Engineer: What is the target, and where does the binder sit?

Analyst: It is thioredoxin from Actinomycetota, a small redox protein. A helical minibinder of 65 residues lies beside its active-site cysteines, mostly against loops. Every structure and binding outcome here comes from prediction, with no laboratory measurement.

Engineer: The target sequence is: MGANTVAVTDTTFKDAVLGADKPVLVDFWATWCGPCRMVAPVLEEIARDHADKLTVAKLDVDESPSTARDFQIMSIPTMILFDKGQPVKTIVGAKGKAALLRELDSIVGQSA

The starting binder is: MTEEEAIRELRRAAELARRNFDSREQAASSLEFRFRRLVPGFSKEEEARLRRASEEIAEEYFPGL

The predicted pose of the binder on its target:
Amino acid sequence: MGANTVAVTDTTFKDAVLGADKPVLVDFWATWCGPCRMVAPVLEEIARDHADKLTVAKLDVDESPSTARDFQIMSIPTMILFDKGQPVKTIVGAKGKAALLRELDSIVGQSA
Amino acid sequence: MTEEEAIRELRRAAELARRNFDSREQAASSLEFRFRRLVPGFSKEEEARLRRASEEIAEEYFPGL
Repeated sequence: MGANTVAVTDTTFKDAVLGADKPVLVDFWATWCGPCRMVAPVLEEIARDHADKLTVAKLDVDESPSTARDFQIMSIPTMILFDKGQPVKTIVGAKGKAALLRELDSIVGQSA
Repeated sequence: MTEEEAIRELRRAAELARRNFDSREQAASSLEFRFRRLVPGFSKEEEARLRRASEEIAEEYFPGL
């Protein structure tokens, strides 16, 4: 999708997200979702600015419905932060950059 | 799940979305997400009726979208 985010699917999720060495923020989205499109450029900026601390991945729920079901996604956009293979934070709804960075402060904040 | 039960779920989803989201676009996207997760269990004819019901529910709960 964008230059700084990576696409993940039902078949790649385990290795790319659960097996990752860095924390992974997974954006659950779909092409028909207007708010998802509004948050996409913000996620690209975060991915670019914090690549040393965080990977930002995107999962299309229409292409990869099993993973969305497994993590009980009830609305989109929803972002889940995975660390060491575990979901550690869930962010529901479109947010601006400052709000997202506050949610991610433990990963990208003062230690960056 | 019957069509009637699915429509009830769509109304519940719309009610929750209106309460939980300030943005009408986010609320409408939430309802659409629920719709797309409900319909795989229905025939094409049932799906079409459920689509019309979902659109009516969206207009009722998020008018002006």

What touches what?

Analyst: The binder's second helix makes most of the contact. Its Phe33 nestles among target Trp32, Val61 and Ile73 through Ile76, while its Glu32 and Arg36 flank that tryptophan. Binder Gln26 and Ser29 meet target Pro35, and Gln26 hydrogen-bonds to the backbone of Ile76 and Ala94. From a loop, binder Phe21 reaches target Val92.

Engineer: Could p.Phe21Leu + p.Glu25Trp cost the binder some of its grip?

Analyst: Yes, the predicted grip loosens. The mutant has no reliable placement. Shrinking the side chain against target Val92 may hurt, as may adding bulk where Glu25 only grazes target Pro35.

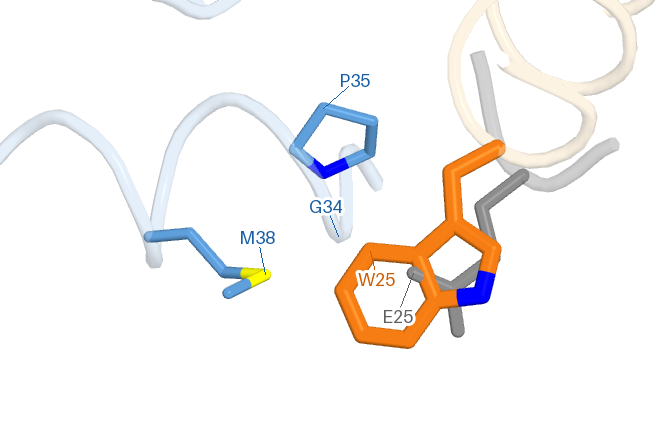
p.Glu25Trp near target Gly34, Pro35 and Met38, with the old side chain gray, the new one orange and target residues blue. Throughout, dashed lines are the polar contacts of just the one model drawn; the discussion ignores those that don't recur across predictions.

Engineer: Is p.Phe21Gly + p.Glu32Arg predicted to be the better binder?

Analyst: No, it is predicted far worse, and its position is uncertain. Glycine leaves no side chain to cover target Val92, and arginine reverses the charge beside target Trp32. Either could be responsible.

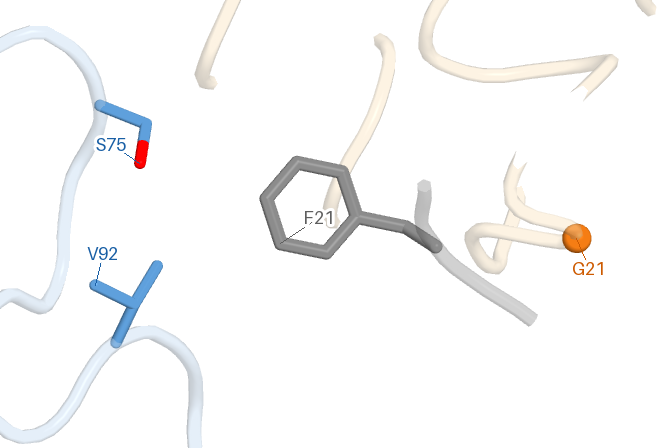
p.Phe21Gly, overlaid on the baseline pose, with target Ser75 and Val92.

Engineer: Does p.Arg37Tyr do anything to binding?

Analyst: Yes, it greatly weakens predicted binding, leaving no trustworthy pose. Arg37 only brushes target Ala68 and Arg69, so its contacts hardly explain this. Its charge or flexibility may matter.

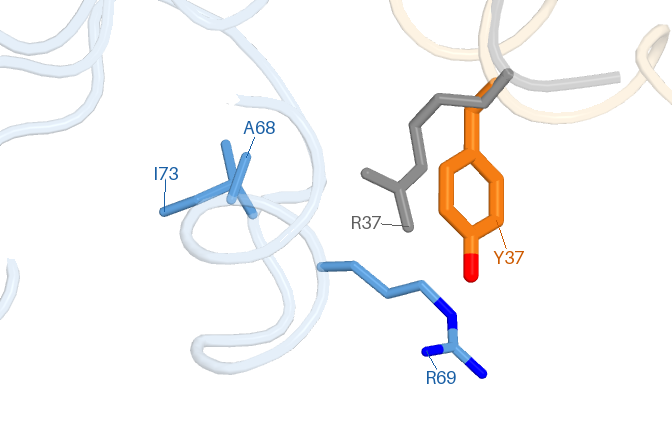
p.Arg37Tyr near target Ala68, Arg69 and Ile73.

Engineer: How does p.Ser29Ala + p.Ser30Ala look?

Analyst: Promising: predicted binding improves, and this becomes the baseline. Ala29 keeps serine's contact with target Pro35, while position 30 goes from grazing target Met74 and Ser75 to grazing only Ser75. Alanine favors helices and has no hydroxyl to bury, which plausibly suits this close approach.

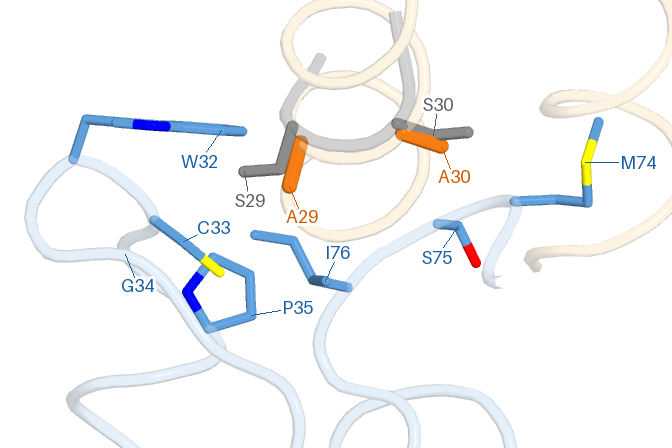
p.Ser29Ala + p.Ser30Ala facing target Trp32 through Pro35 and Met74 through Ile76.

Engineer: Could p.Gln26Asp + p.Arg34Asn + p.Glu46Gln weaken the hold?

Analyst: Yes, the modelled hold weakens. The shorter Asp26 keeps the hydrogen bond to target Ala94 but packs against it less. Asn34 gains a bond to the backbone of target Met74, and position 46 stays out of contact. Putting a charge near target Pro35 may outweigh that gain, though the mutations are not separated.

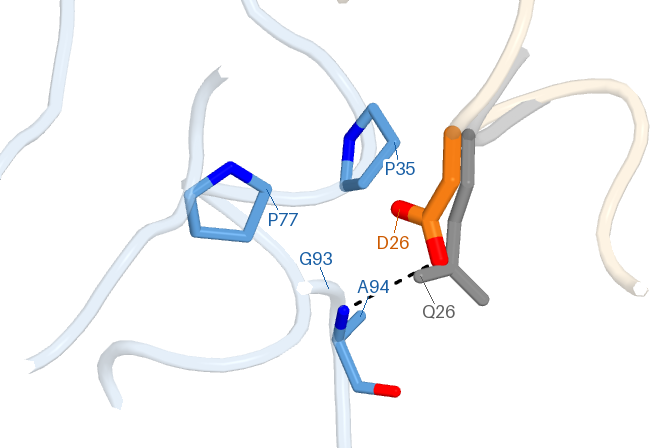
p.Gln26Asp with target Pro35, Pro77, Gly93 and Ala94.

Engineer: Is p.Asn20Gln expected to bind better?

Analyst: Yes, it is predicted better and is carried forward. Asn20, on the first helix, has no lasting target contact, whereas the longer glutamine just reaches target Val92. That touch is light, so glutamine's greater liking for helices may contribute.

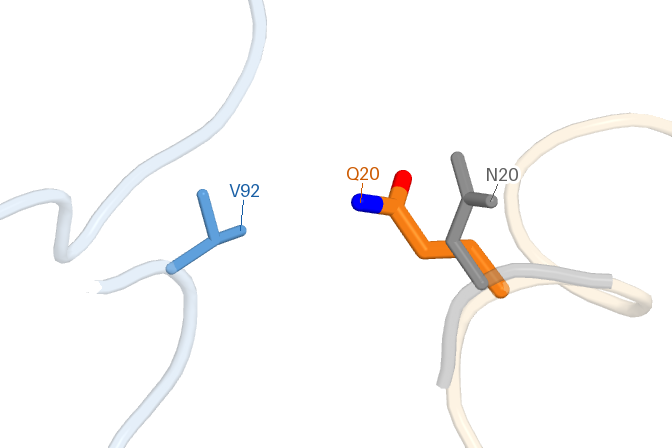
p.Asn20Gln beside target Val92.

Engineer: Does p.Arg34Leu change binding at all?

Analyst: Yes, predicted binding falls sharply. Neither side chain holds a steady target contact, and binder Arg37 even gains a hydrogen bond to the backbone of target Ile73. The contacts leave the loss unexplained, though this position may prefer a polar residue.

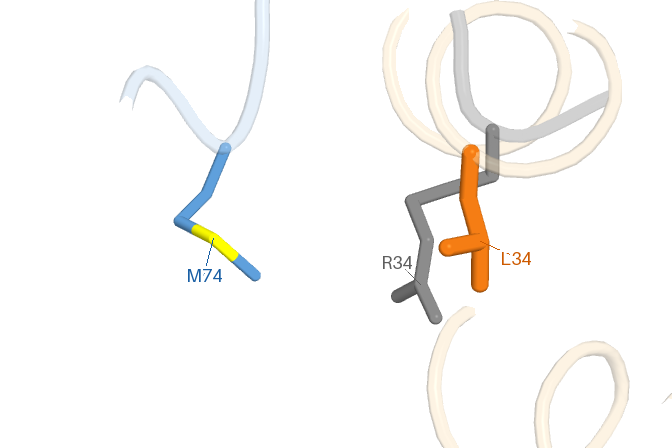
p.Arg34Leu near target Met74.

Engineer: How does p.Ala6Val + p.Pro63Arg look for binding?

Analyst: Favorable: computed binding improves, and both join the baseline. One sits in the first helix and the other in the terminal loop. Neither engages the target before or after, so any effect is presumably indirect.

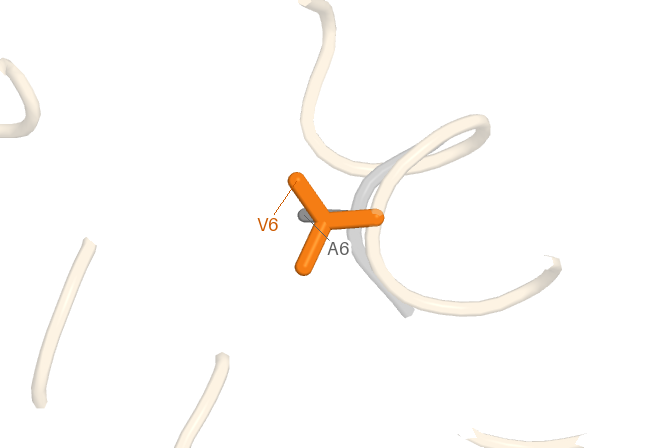
p.Ala6Val, with no target residue close enough to draw.

Engineer: Could p.Glu25Val + p.Gln26Trp cost some grip?

Analyst: Yes, much of the predicted grip goes, and no dependable pose remains. Tryptophan probably cannot reproduce Gln26's hydrogen bonds to the backbone of target Ile76 and Ala94. Valine, a poor helix former, may add to the trouble.

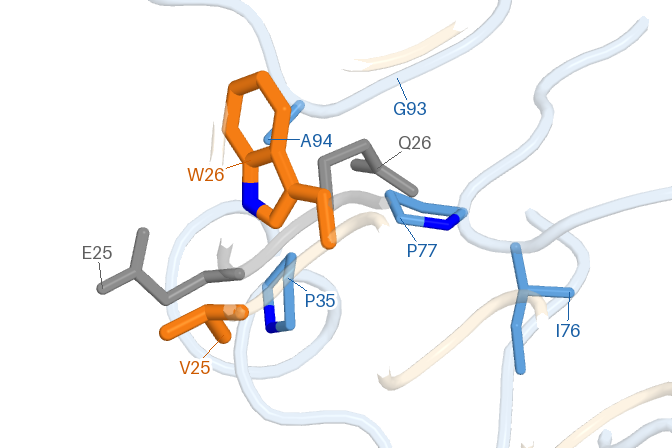
p.Glu25Val + p.Gln26Trp near target Pro35, Ile76, Pro77, Gly93 and Ala94.

Engineer: Is p.Ala29Met + p.Arg36Trp the better binder in prediction?

Analyst: No, it is predicted much worse, with no clear docking position. Methionine may crowd target Pro35 where alanine fits, and a rigid ring may sit poorly where Arg36 lies against target Trp32.

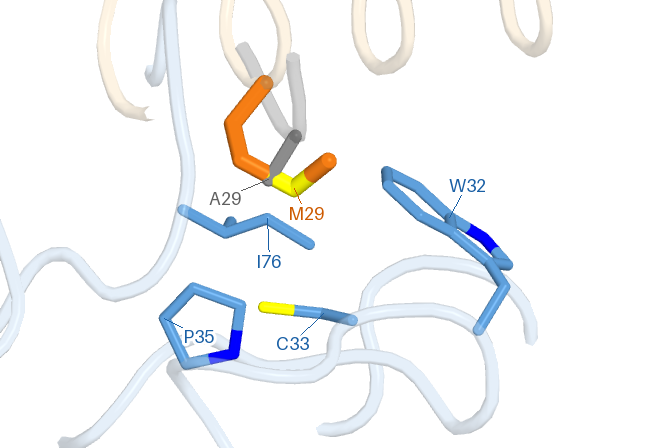
p.Ala29Met near target Trp32, Cys33, Pro35 and Ile76.

Engineer: Does p.Gln26Tyr + p.Phe33Ile affect binding?

Analyst: Yes, it weakens modelled binding greatly. Tyr26 trades glutamine's hydrogen bonds for new ones to target Ser75, Pro77 and Thr78, while Ile33 loses target Val61, Ile73 and Met74. The binder seems to shift: its Arg36 gains a salt bridge to target Asp62, but its Phe21 leaves Val92 and its Ala29 moves from Pro35 to Trp32. The new bonds apparently cannot replace the original fit.

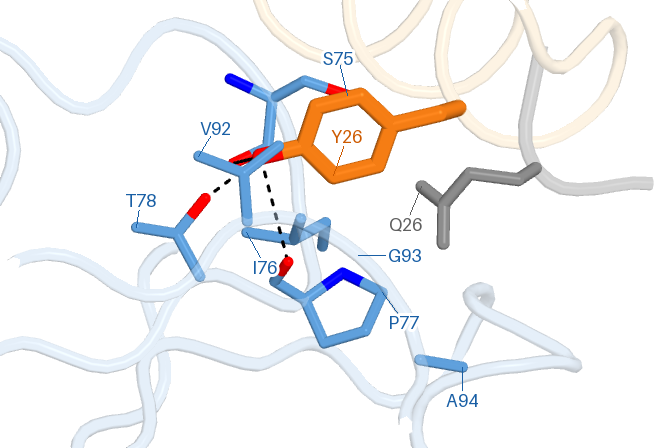
p.Gln26Tyr with target Ser75 through Thr78 and Val92 through Ala94.

Engineer: How does p.Gln20Leu + p.Arg37Leu look?

Analyst: Poor; predicted binding deteriorates badly, and the placement is unreliable. In the current baseline, Arg37 forms a salt bridge with target Asp62, which leucine cannot make. That seems likelier to matter than altering the light touch on target Val92.

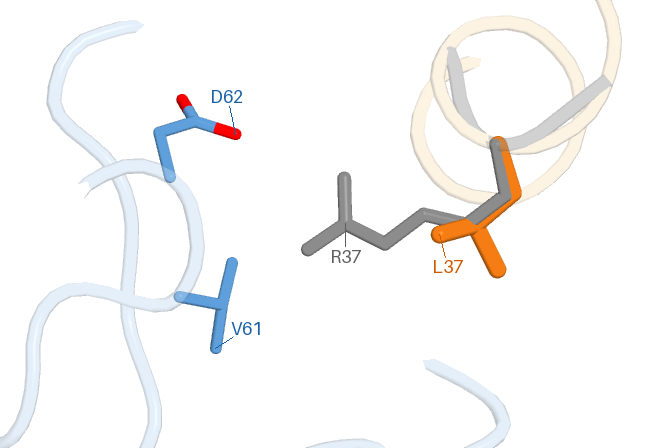
p.Arg37Leu, overlaid on the baseline pose, with target Val61 and Asp62.

Engineer: Could p.Phe21Tyr + p.Phe33Asn loosen the grip?

Analyst: Yes, the predicted grip loosens severely, with no convincing pose. Small, polar asparagine probably cannot fill the largely hydrophobic hollow that Phe33 occupies. The added hydroxyl near target Val92 cannot be judged separately.

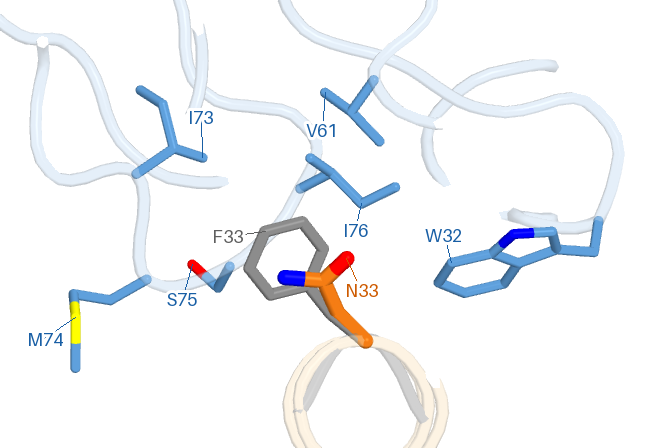
p.Phe33Asn, overlaid on the baseline pose, with target Trp32, Val61 and Ile73 through Ile76.

Engineer: Is p.Ala29Asn + p.Arg36Lys predicted to bind better?

Analyst: No, it is predicted far worse. Asn29 keeps target Pro35 and adds contact with Cys33 and a hydrogen bond to the backbone of Ile76, while Lys36 still rests on target Trp32. The contacts do not explain the drop. Asparagine may be costly to bury, or lysine may cover the ring less well.

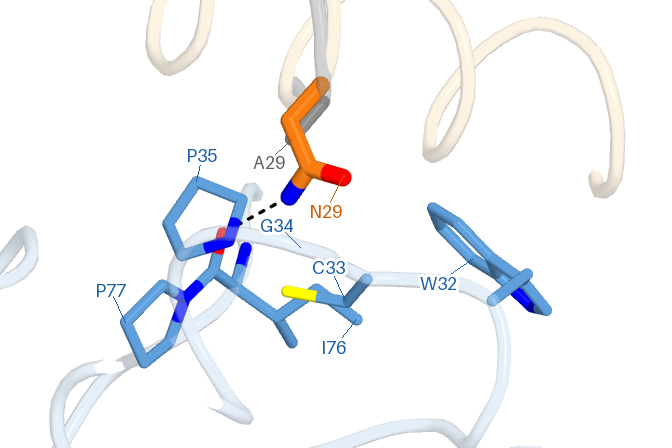
p.Ala29Asn with target Trp32 through Pro35, Ile76 and Pro77.

Engineer: Does p.Phe33Leu + p.Arg37Asp do anything to binding?

Analyst: Yes, it weakens predicted binding steeply. Leu33 no longer reaches target Val61 or Ile76, and Asp37 loses the salt bridge to target Asp62, merely skimming Arg69. Binder Arg36 takes over that bridge and Ala30 settles on target Ser75, but Ala29 leaves Pro35. Both an underfilled hollow and the reversed charge are plausible causes.

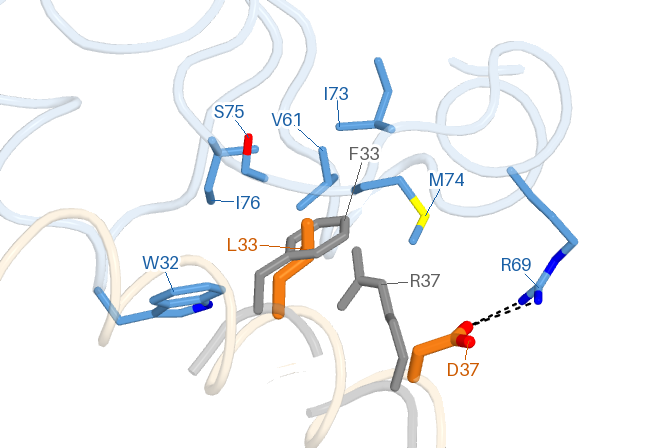
p.Phe33Leu + p.Arg37Asp with target Trp32, Val61, Arg69 and Ile73 through Ile76.

Engineer: How does p.Leu16Arg + p.Arg34Asn + p.Glu55Asn look?

Analyst: Promising: predicted binding improves, and all three are kept. Positions 16 and 34, previously without steady contact, now engage target Met74: Arg16 lies against it and Asn34 hydrogen-bonds to its backbone. Binder Ala30 also presses on target Ser75, while position 55 stays out of contact. Asn34 makes the same bond in the weaker mutant containing p.Gln26Asp, so it cannot take the credit alone.

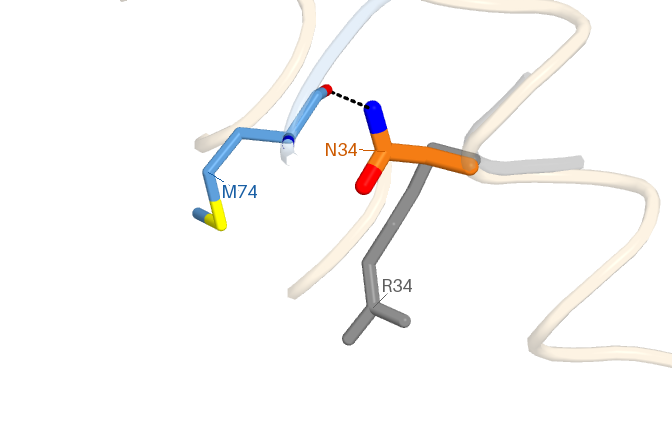
p.Arg34Asn beside target Met74.

Engineer: Which design comes out best overall?

Analyst: This latest baseline, predicted to bind far better than the start and with a confidently modelled interface: MTEEEVIRELRRAAERARRQFDSREQAAAALEFNFRRLVPGFSKEEEARLRRASNEIAEEYFRGL

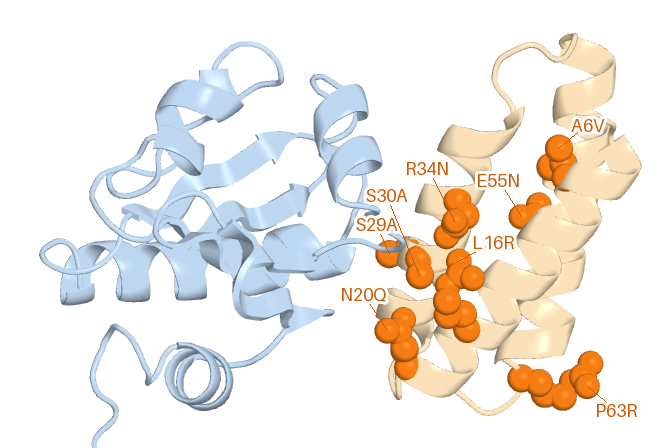
The final complex, with the target pale blue, the binder pale orange and side chains that differ from the start as orange spheres.

Engineer: What does this target want from a binder?

Analyst: The predictions favor an aromatic Phe33 in the hollow around target Val61 and Ile73 through Ile76, with Phe21 covering target Ser75 and Val92. They favor Gln26 for bonding to the target backbone, small alanines at 29 and 30, and Glu32 and Arg36 against target Trp32. At the rim, they favor Gln20, Arg16 with Asn34 around target Met74, and keeping Arg37, although its salt bridge is not a constant feature.

They disfavor bulk at 26 or 29, smaller side chains at 21 or 33, leucine at 34 and replacing Arg37. Most of those preferences come from combined mutations, so individual blame is tentative. Extra hydrogen bonds are no guarantee of better predicted binding, and the mutants that advance all preserve the central packing.